Mutating a helical minibinder against an ArsR-type protein

The starting design was an 88-residue minibinder with three helices, which lay against a largely helical surface of its target, a bacterial HTH arsR-type domain-containing protein. Every structure and binding outcome described here was computed rather than measured.

Target sequence: MTSPAVEALAETFRILGDPTRVRIIDVLASGELCVCDIAELVGMSESAVSHQLRLLRGMRLVRPRRSGRQVYYTLDDQHIIALFRQGLRHVLEERAGTRR

Starting design: SLAELADAVYRDMTETVAAFDAGESVETLERLIRRANRSIDRLLRRMREEGASDEAYEYVRGMKAVFLLRMASRLADAERRERERRAQ

Computed backbone of the complex, before any changes:
């Protein structure tokens, strides 16, 4: 299951060098999820997912939300958009650069 | 210019998310989503007209898909909250 949205995120995060982060971003695109649901969807242990979520939170790409006994994660839309801007500038620089 | 269109896309997407964060009405959120969608489509059309690479074009299409998926999800939540308020 690969969509244009997943491919665009994968391209952006290839610069960051971690396809696992791309998969986690992809499953969060449709809504918030707890660690166990993310782990099941991406095929990773909960501890591995928790580690990745701490990294993504440090990068300000996800935000936690407590609900009862669970912690849910959602994308930080403003910072995701900022990441899109950086990628957009990068791909448009090809046009502004030297032509061959 | 493509740079000006790209700036408009960034501005429209940012304002849409800010409106969600501020708890604006469903009507306002729908309007802002449509505006952002139109600015992305203008950028895509101009990129095709100016011969942008397939890679650049597909990047913007992917950006559009992720943004709209996220906004649709958040809009559904906003609509549910409005129904709950009216039921009270």
């Amino acid at each position: 299951m690969t969509s244009p949205a997943v491919e665009a995120l994968a391209e952006t995060f290839r610069i960051l060098g971690d396809p696992t982060r791309v998969r986690i971003i992809d499953v969060l695109a449709s809504g918030e999820l707890c660690v166990c649901d993310i782990a099941e969807l991406v095929g990773m242990s909960e501890s591995a997912v928790s580690h990745q979520l701490r990294l993504l939170r440090g990068m300000r790409l996800v935000r936690p939300r407590r609900s009862g006994r669970q912690v849910y994660y959602t994308l930080d839309d403003q910072h995701i958009i900022a990441l899109f801007r950086q990628g957009l500038r990068h791909v448009l620089e090809e046009r502004a650069g030297t032509r061959r | 210019s493509l740079a000006e269109l790209a700036d408009a896309v960034y501005r429209d997407m940012t304002e849409t998310v800010a409106a969600f964060d501020a708890g604006e009405s469903v009507e306002t959120l729908e309007r802002l989503i449509r505006r952002a969608n139109r600015s992305i489509d203008r950028l895509l059309r101009r990129m095709r007209e100016e011969g942008a690479s397939d890679e650049a074009y597909e990047y913007v299409r992917g950006m559009k898909a992720v943004f709209l998926l996220r906004m649709a999800s958040r809009l559904a939540d906003a609509e549910r909250r409005e129904r709950e308020r009216r039921a009270q």

The binder's first and third helices made most of the contact. From the first, Ala6, Tyr10, Met13 and Val17 ran along the target helix that includes Asp77, Ile81 and Leu88. From the third, Tyr59, Met63, Val66 and Phe67 covered nonpolar surface around target Ile81, Phe84, Leu88 and Val91. Charged pairs flanked this region, with binder Arg70 and Arg74 meeting target Asp77 at one end and binder Glu50 meeting target Arg95 at the other. Each candidate was made from, and compared with, the best design so far, called the reference. Mutations always refer to the binder.

The first candidate was Met13Val/Glu55Ala, and it was predicted to bind far more loosely than the starting design. Met13, in the first helix, had rested on target Ile81, while Glu55, in the third, sat near the like charges of target Glu11 and Glu94. The variant could not be placed reliably. Removing a repulsion should help, which casts suspicion on the shorter side chain at 13, but the mutations were not separated.

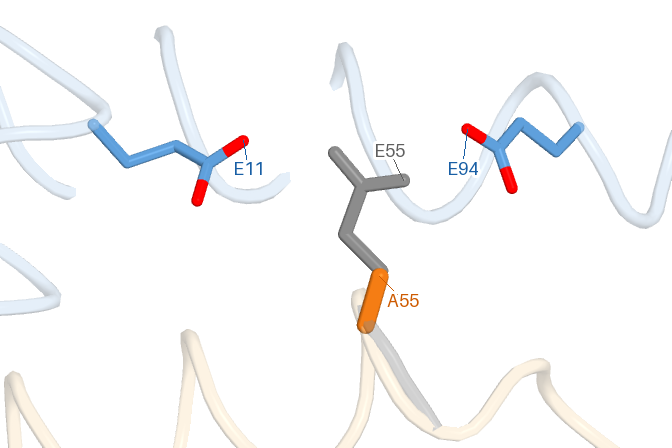
Glu55Ala overlaid on the earlier pose near target Glu11 and Glu94, with the old side chain gray, the new one orange and target residues blue. Dashes in these pictures mark polar contacts in a single prediction; the text goes by what most predictions agree on, which may be fewer bonds.

The modelled complex with Arg70Asp was much weaker than the reference. This third-helix arginine had lain against target Ala29 and Leu75 and formed a salt bridge with Asp77. No dependable pose emerged with aspartate, which probably gave up the long side chain's packing while bringing a negative charge toward target Asp77.

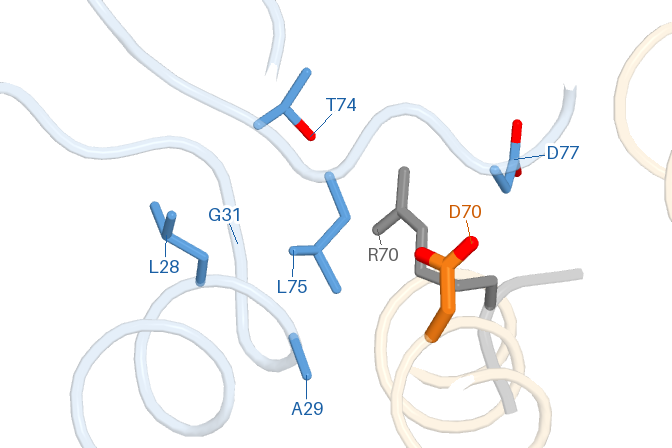
Arg70Asp with target Ala29, Thr74, Leu75 and Asp77.

Val17Lys was expected to weaken binding greatly. In the first helix, Val17 had fitted against target Asp77, Gln78 and Ile81, and the lysine variant had no convincing placement. Despite the nearby acid, the site seemed to prefer a nonpolar side chain, perhaps because covering target Ile81 would leave a charge poorly solvated.

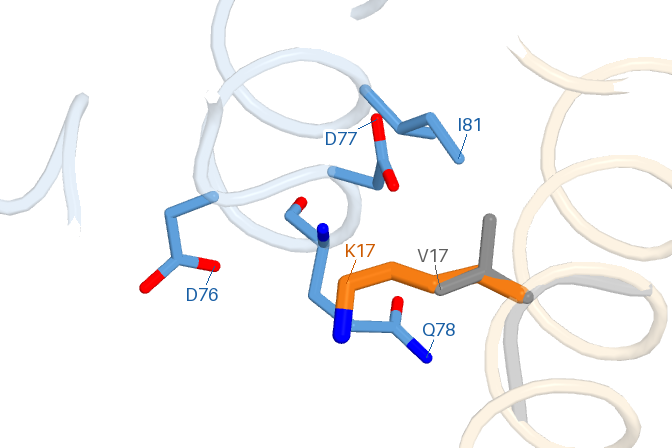
Val17Lys overlaid on the earlier pose beside target Asp77, Gln78 and Ile81.

Next came Ser53Lys/Tyr59Phe, which gave a tighter predicted binder and became the reference. In the loop before the third helix, Ser53 had hydrogen-bonded to target Glu94, which the lysine only grazed. Tyr59 had hydrogen-bonded to the backbone of target Phe84. Phenylalanine gave up that bond, kept the contacts with target Gly87, Leu88 and Val91, and added Leu9, Thr12 and Phe13. Elsewhere, binder Met63 came onto target Leu88 as binder Ala6 and Leu43 left it. A ring without a hydroxyl plausibly suited this greasy patch better, although neither mutation was tested alone.

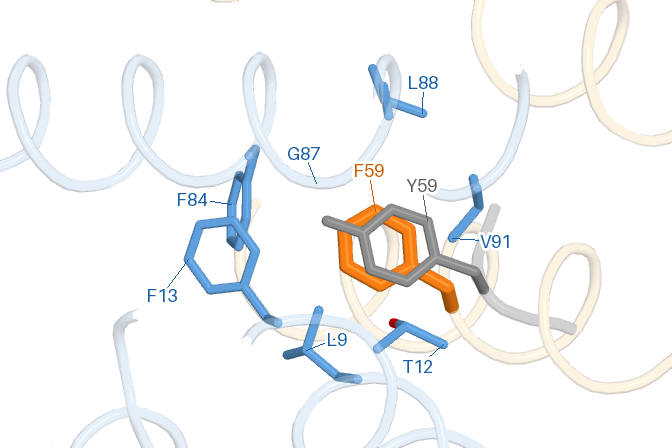
Tyr59Phe among target Leu9, Thr12, Phe13, Phe84, Gly87, Leu88 and Val91.

With Glu58Phe, the computed complex held together far less tightly than the reference. The third-helix glutamate had touched target Ala8, whereas the ring found no stable partner. Hydrogen bonds from binder Arg70 to target Thr74 and from binder Ser73 to the backbone of target Ser30 also disappeared. The added bulk may have disturbed how the helix sat without burying anything useful.

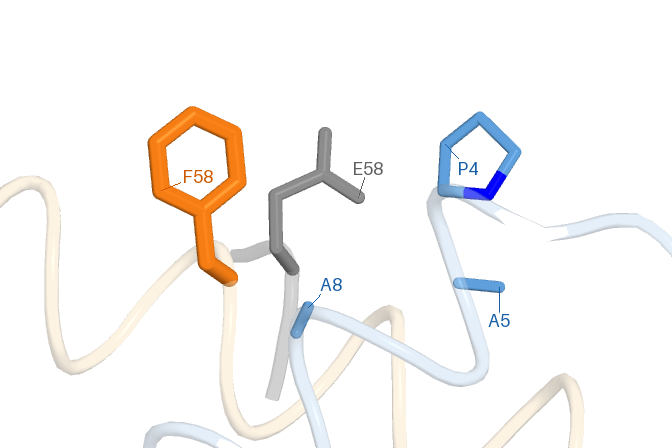
Glu58Phe near target Pro4, Ala5 and Ala8.

Gly62Trp was predicted to improve binding, and it was carried forward. Glycine, in the third helix, had scarcely reached target Ala5. The indole spread across target Leu16, Val22, Ile25 and Phe84, apparently filling a hydrophobic hollow that had been left vacant. Replacing glycine may also have steadied the helix. Binder Ala6 regained target Leu88, and binder Asp21 took over from Thr14 in hydrogen-bonding to target Gln78.

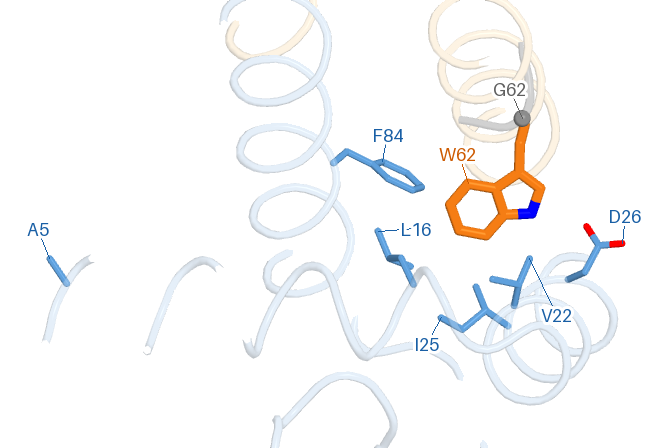
Gly62Trp with target Leu16, Val22, Ile25, Asp26 and Phe84.

The following candidate, Leu2Gln/Phe59Leu, came out as a looser binder in the prediction. At the start of the first helix, glutamine kept the leucine's contact with target Leu92. At 59, the ring had been lying on target Phe84, Gly87 and Leu88, while leucine met Phe13, Gly87 and Val91. Poorer coverage of target Phe84 and Leu88 is a reasonable explanation, though Gln2 may have contributed.

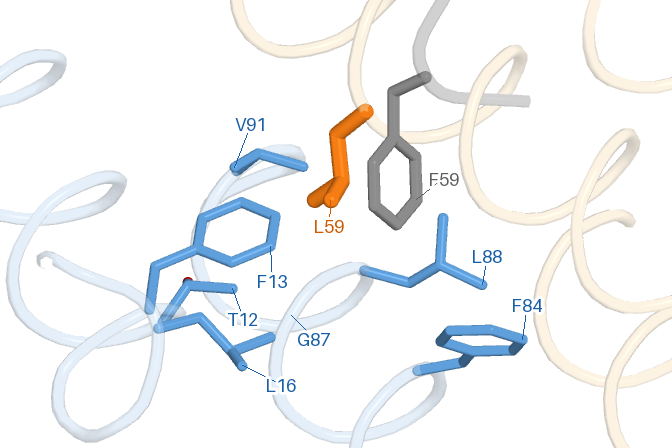
Phe59Leu among target Phe13, Phe84, Gly87, Leu88 and Val91.

The Met63Leu complex was modelled as much less tight than the reference. From the third helix, methionine had spanned target Phe84 and Leu88, but leucine reached only Phe84. Hydrogen bonds from binder Asp21 to target Gln78 and from the binder's Glu50 backbone to target Arg95 were lost too. Since both side chains are hydrophobic, the difference probably lay in shape, with a flexible, unbranched chain fitting more easily.

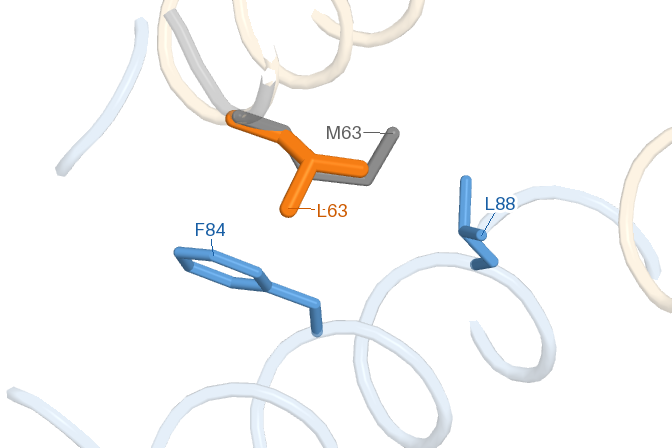
Met63Leu beside target Phe84 and Leu88.

Gly51Met/Arg70Thr was expected to reduce binding sharply, and the variant's position on the target was uncertain. The loop glycine had only brushed target Arg95. Arg70 had been heavily engaged, contacting target Ala29 and Leu75, hydrogen-bonding to Thr74 and pairing with Asp77. Threonine has neither the reach nor the charge for that role, and the earlier aspartate result makes it the likelier cause.

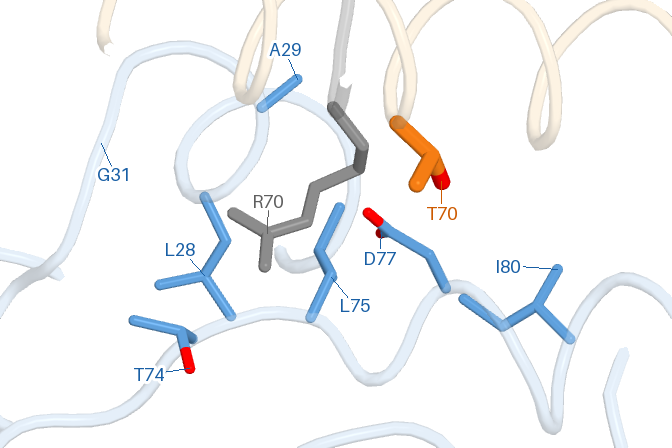
Arg70Thr with target Ala29, Thr74, Leu75 and Asp77.

When Phe67Glu/Arg70Val was evaluated, the result was a far looser predicted binder. Again there was no trustworthy pose. Besides removing the arginine's salt bridge, this pair put a carboxylate where third-helix Phe67 had covered target Ile81. Either change could have been costly, and their shares cannot be told apart.

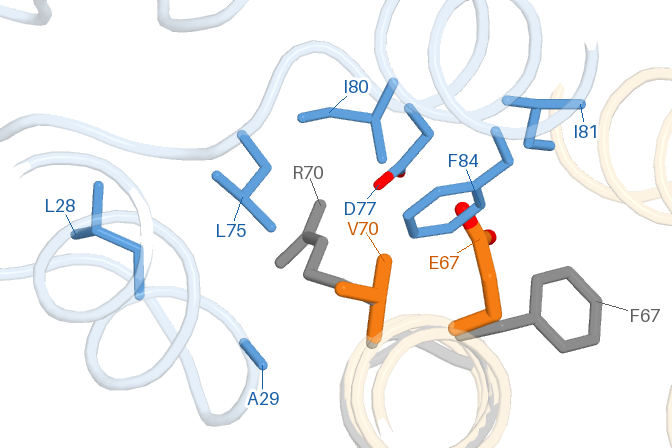
Phe67Glu/Arg70Val overlaid on the earlier pose near target Ala29, Leu75, Asp77, Ile81 and Phe84.

The complex carrying Leu69Phe was computed to be about as tight as the reference, which was retained. Both side chains leaned from the third helix onto target Ala29, so the larger ring found no new partner. The hydrogen bond from binder Asp21 to target Gln78 and the salt bridge from binder Glu50 to target Arg95 dropped out without an evident net penalty.

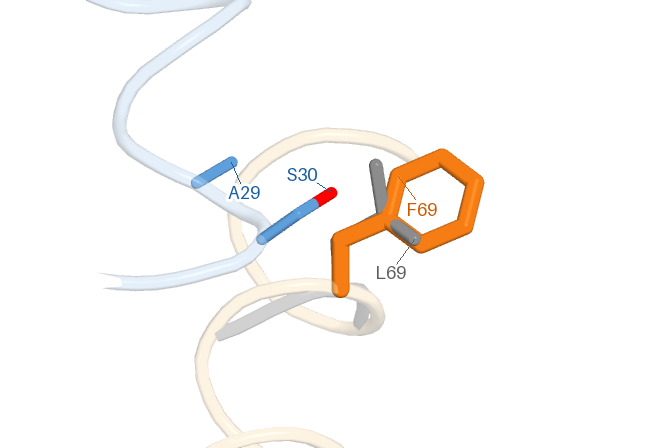
Leu69Phe next to target Ala29 and Ser30.

Leu69Trp was predicted to weaken binding severely. The indole kept target Ala29 and also reached Asp26, but binder Trp62 lost target Val22, and the hydrogen bonds to target Gln78 and Arg95 went as well. Given that phenylalanine was tolerated, tryptophan may have exceeded the available room and shifted the packing nearby.

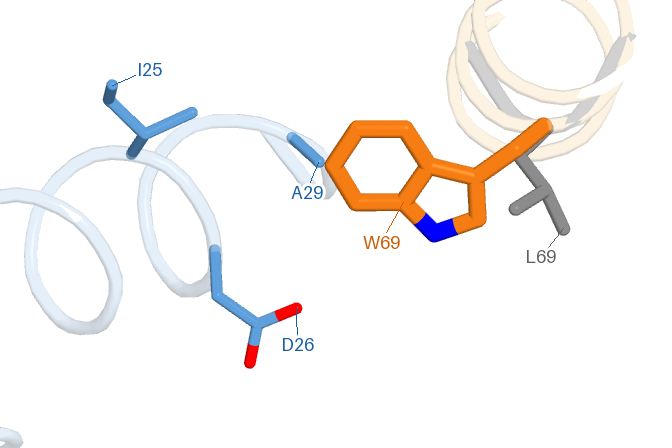
Leu69Trp near target Ile25, Asp26 and Ala29, with the old binder overlaid on the new pose.

Val17Leu/Gly51Asp was tried next and roughly matched the reference in predicted affinity, so it was not kept. Leucine preserved the valine's contacts with target Asp77 and Ile81 and added Gln78. In the loop, aspartate made only glancing contact with target Arg95, as glycine had, and formed no salt bridge. Unless the two effects cancelled, position 17 could accept a somewhat larger nonpolar residue.

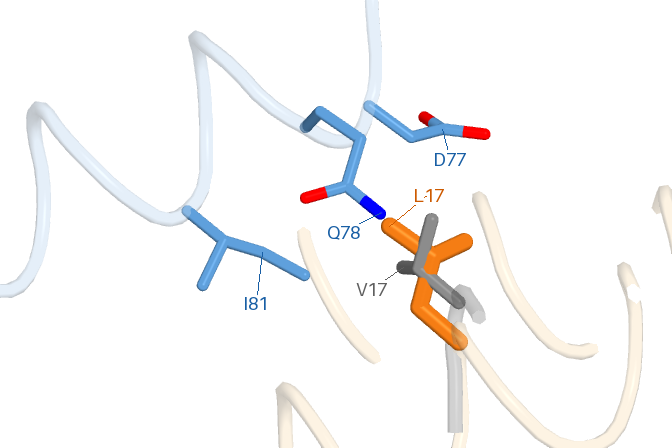
Val17Leu beside target Asp77, Gln78 and Ile81.

The Ala52Glu/Phe67Leu variant formed a weaker modelled complex than the reference. Loop residue 52 stayed at the fringe of target Arg95 despite its new charge. At 67, leucine touched target Phe84 in place of Ile81, and binder Met13 lost its own contact with that phenylalanine. The ring at 67 may have helped organize this cluster, but its effect was not isolated.

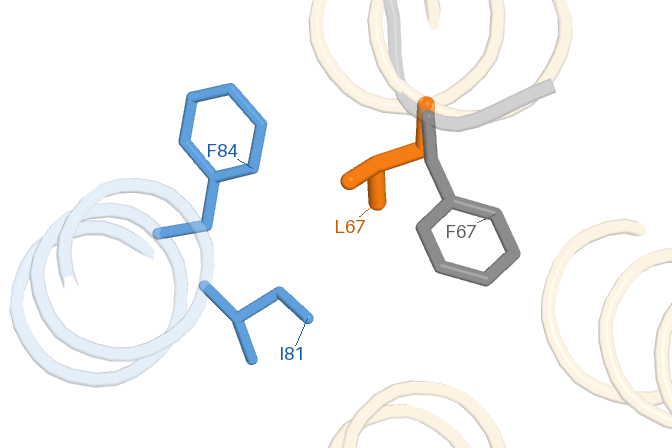
Phe67Leu with target Ile81 and Phe84.

Leu69Val was expected to strengthen binding, and this candidate became the reference. Valine touched target Ser30 as well as Ala29, and binder Ser73 also settled against Ser30. The backbone of binder Thr14 replaced Asp21 as the partner of target Gln78, while binder Arg70 gave up its backbone hydrogen bond to target Ala29 and its packing with Leu75. A compact residue probably let the helix sit more snugly here, consistent with phenylalanine bringing no gain and tryptophan a large loss.

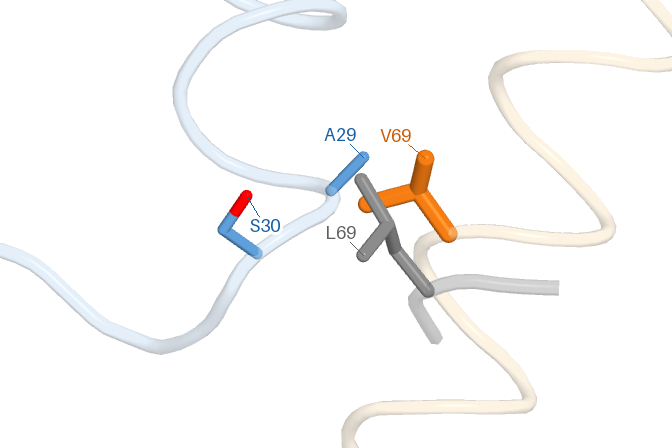
Leu69Val next to target Ala29 and Ser30.

The candidate Tyr10Leu/Met63Leu was a looser binder than the reference by prediction. First-helix Tyr10 had covered target Ile81 and Arg85, whereas leucine met Phe84, Arg85 and Leu88, and binder Ala6 lost target Leu88. This time Leu63 retained both of methionine's partners, target Phe84 and Leu88. Leucine could therefore span them, suggesting that its earlier cost involved fit more than simple reach. The effect of Tyr10Leu alone remained unknown.

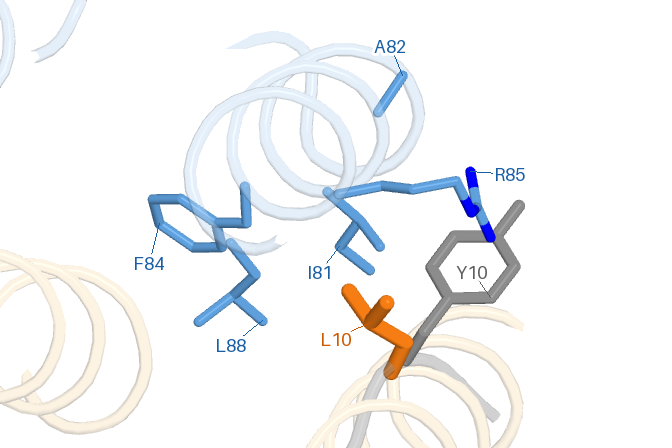
Tyr10Leu among target Ile81, Phe84, Arg85 and Leu88.

Glu58Ala was predicted to leave binding essentially as it was, and the reference stood. By now the glutamate only skimmed target Leu9, and alanine made no persistent contact. The acid seemed dispensable, which suggests that the earlier loss with phenylalanine came from adding the ring, although that comparison used a different reference.

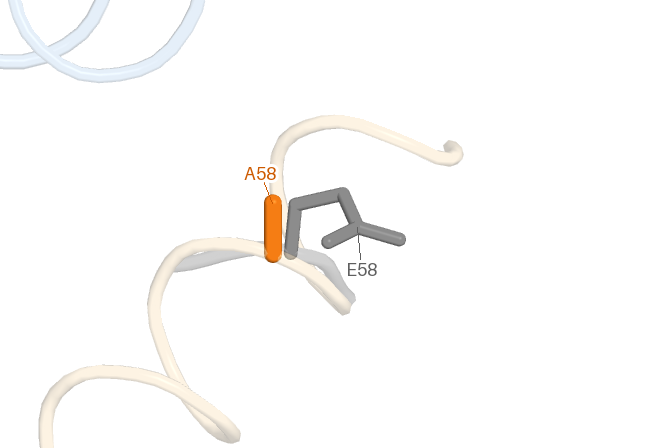
Glu58Ala, with no target residue close enough to be drawn.

With Tyr10Glu/Met63Gln, the computed complex was far weaker than the reference and had no well-defined arrangement. Tyr10 had lain over target Ile81 and Arg85, and Met63 over target Phe84 and Leu88. Glutamate might in principle have paired with that arginine, but placing two polar groups against a mostly nonpolar surface probably cost more than any pairing could repay.

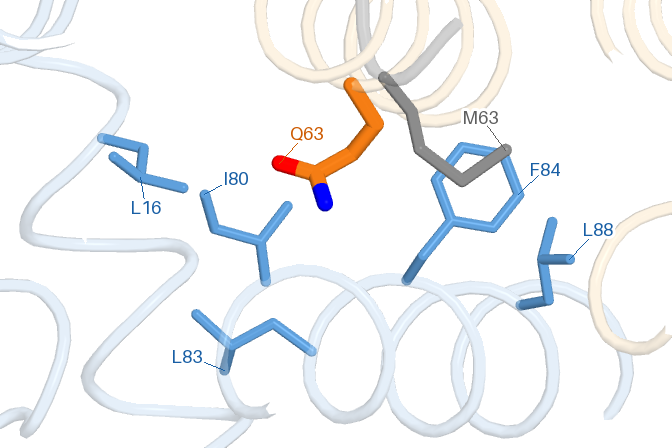
Met63Gln with target Leu16, Ile80, Leu83, Phe84 and Leu88.

The best design overall carried Ser53Lys/Tyr59Phe/Gly62Trp/Leu69Val. It was predicted to bind far better than the starting design, and its interface was modelled with confidence.

Final design: SLAELADAVYRDMTETVAAFDAGESVETLERLIRRANRSIDRLLRRMREEGAKDEAYEFVRWMKAVFLVRMASRLADAERRERERRAQ

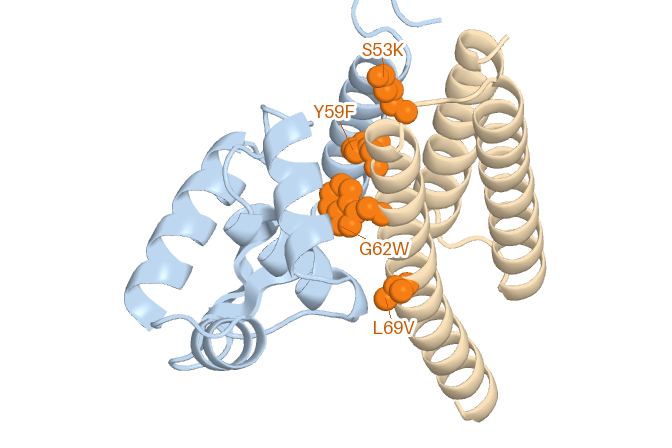
The whole final complex, with the target pale blue, the binder pale orange and the side chains that differ from the start as orange spheres.

For this target, the predictions favor a binder that builds a hydrophobic core around target Phe84. In the final model, binder Phe59 covered target Leu9, Phe13, Phe84, Gly87, Leu88 and Val91. Binder Trp62 lay among target Leu9, Leu16, Val22, Ile25 and Phe84 and hydrogen-bonded to Asp26, while a flexible Met63 on the binder spanned target Phe84 and Leu88. Single mutations support tryptophan at 62 and methionine at 63, whereas the case for phenylalanine at 59 and 67 rests on paired changes. Along the binder's first helix, the predictions favor keeping Tyr10, Met13 and an aliphatic residue at 17 over target Ile81.

Beside that core, they favor arginine at binder position 70, reaching target Thr74 and Asp77, and a compact valine at 69 against target Ala29 and Ser30. Every candidate lacking that arginine fared far worse. The predictions also argue against polar or charged replacements at binder positions 10, 17, 63 and 67, although most were tried in pairs, and against phenylalanine at 58 or tryptophan at 69. Candidates that added acids to the loop near target Arg95 showed no benefit. The gains in predicted binding came with nonpolar side chains sized to the space the target offered.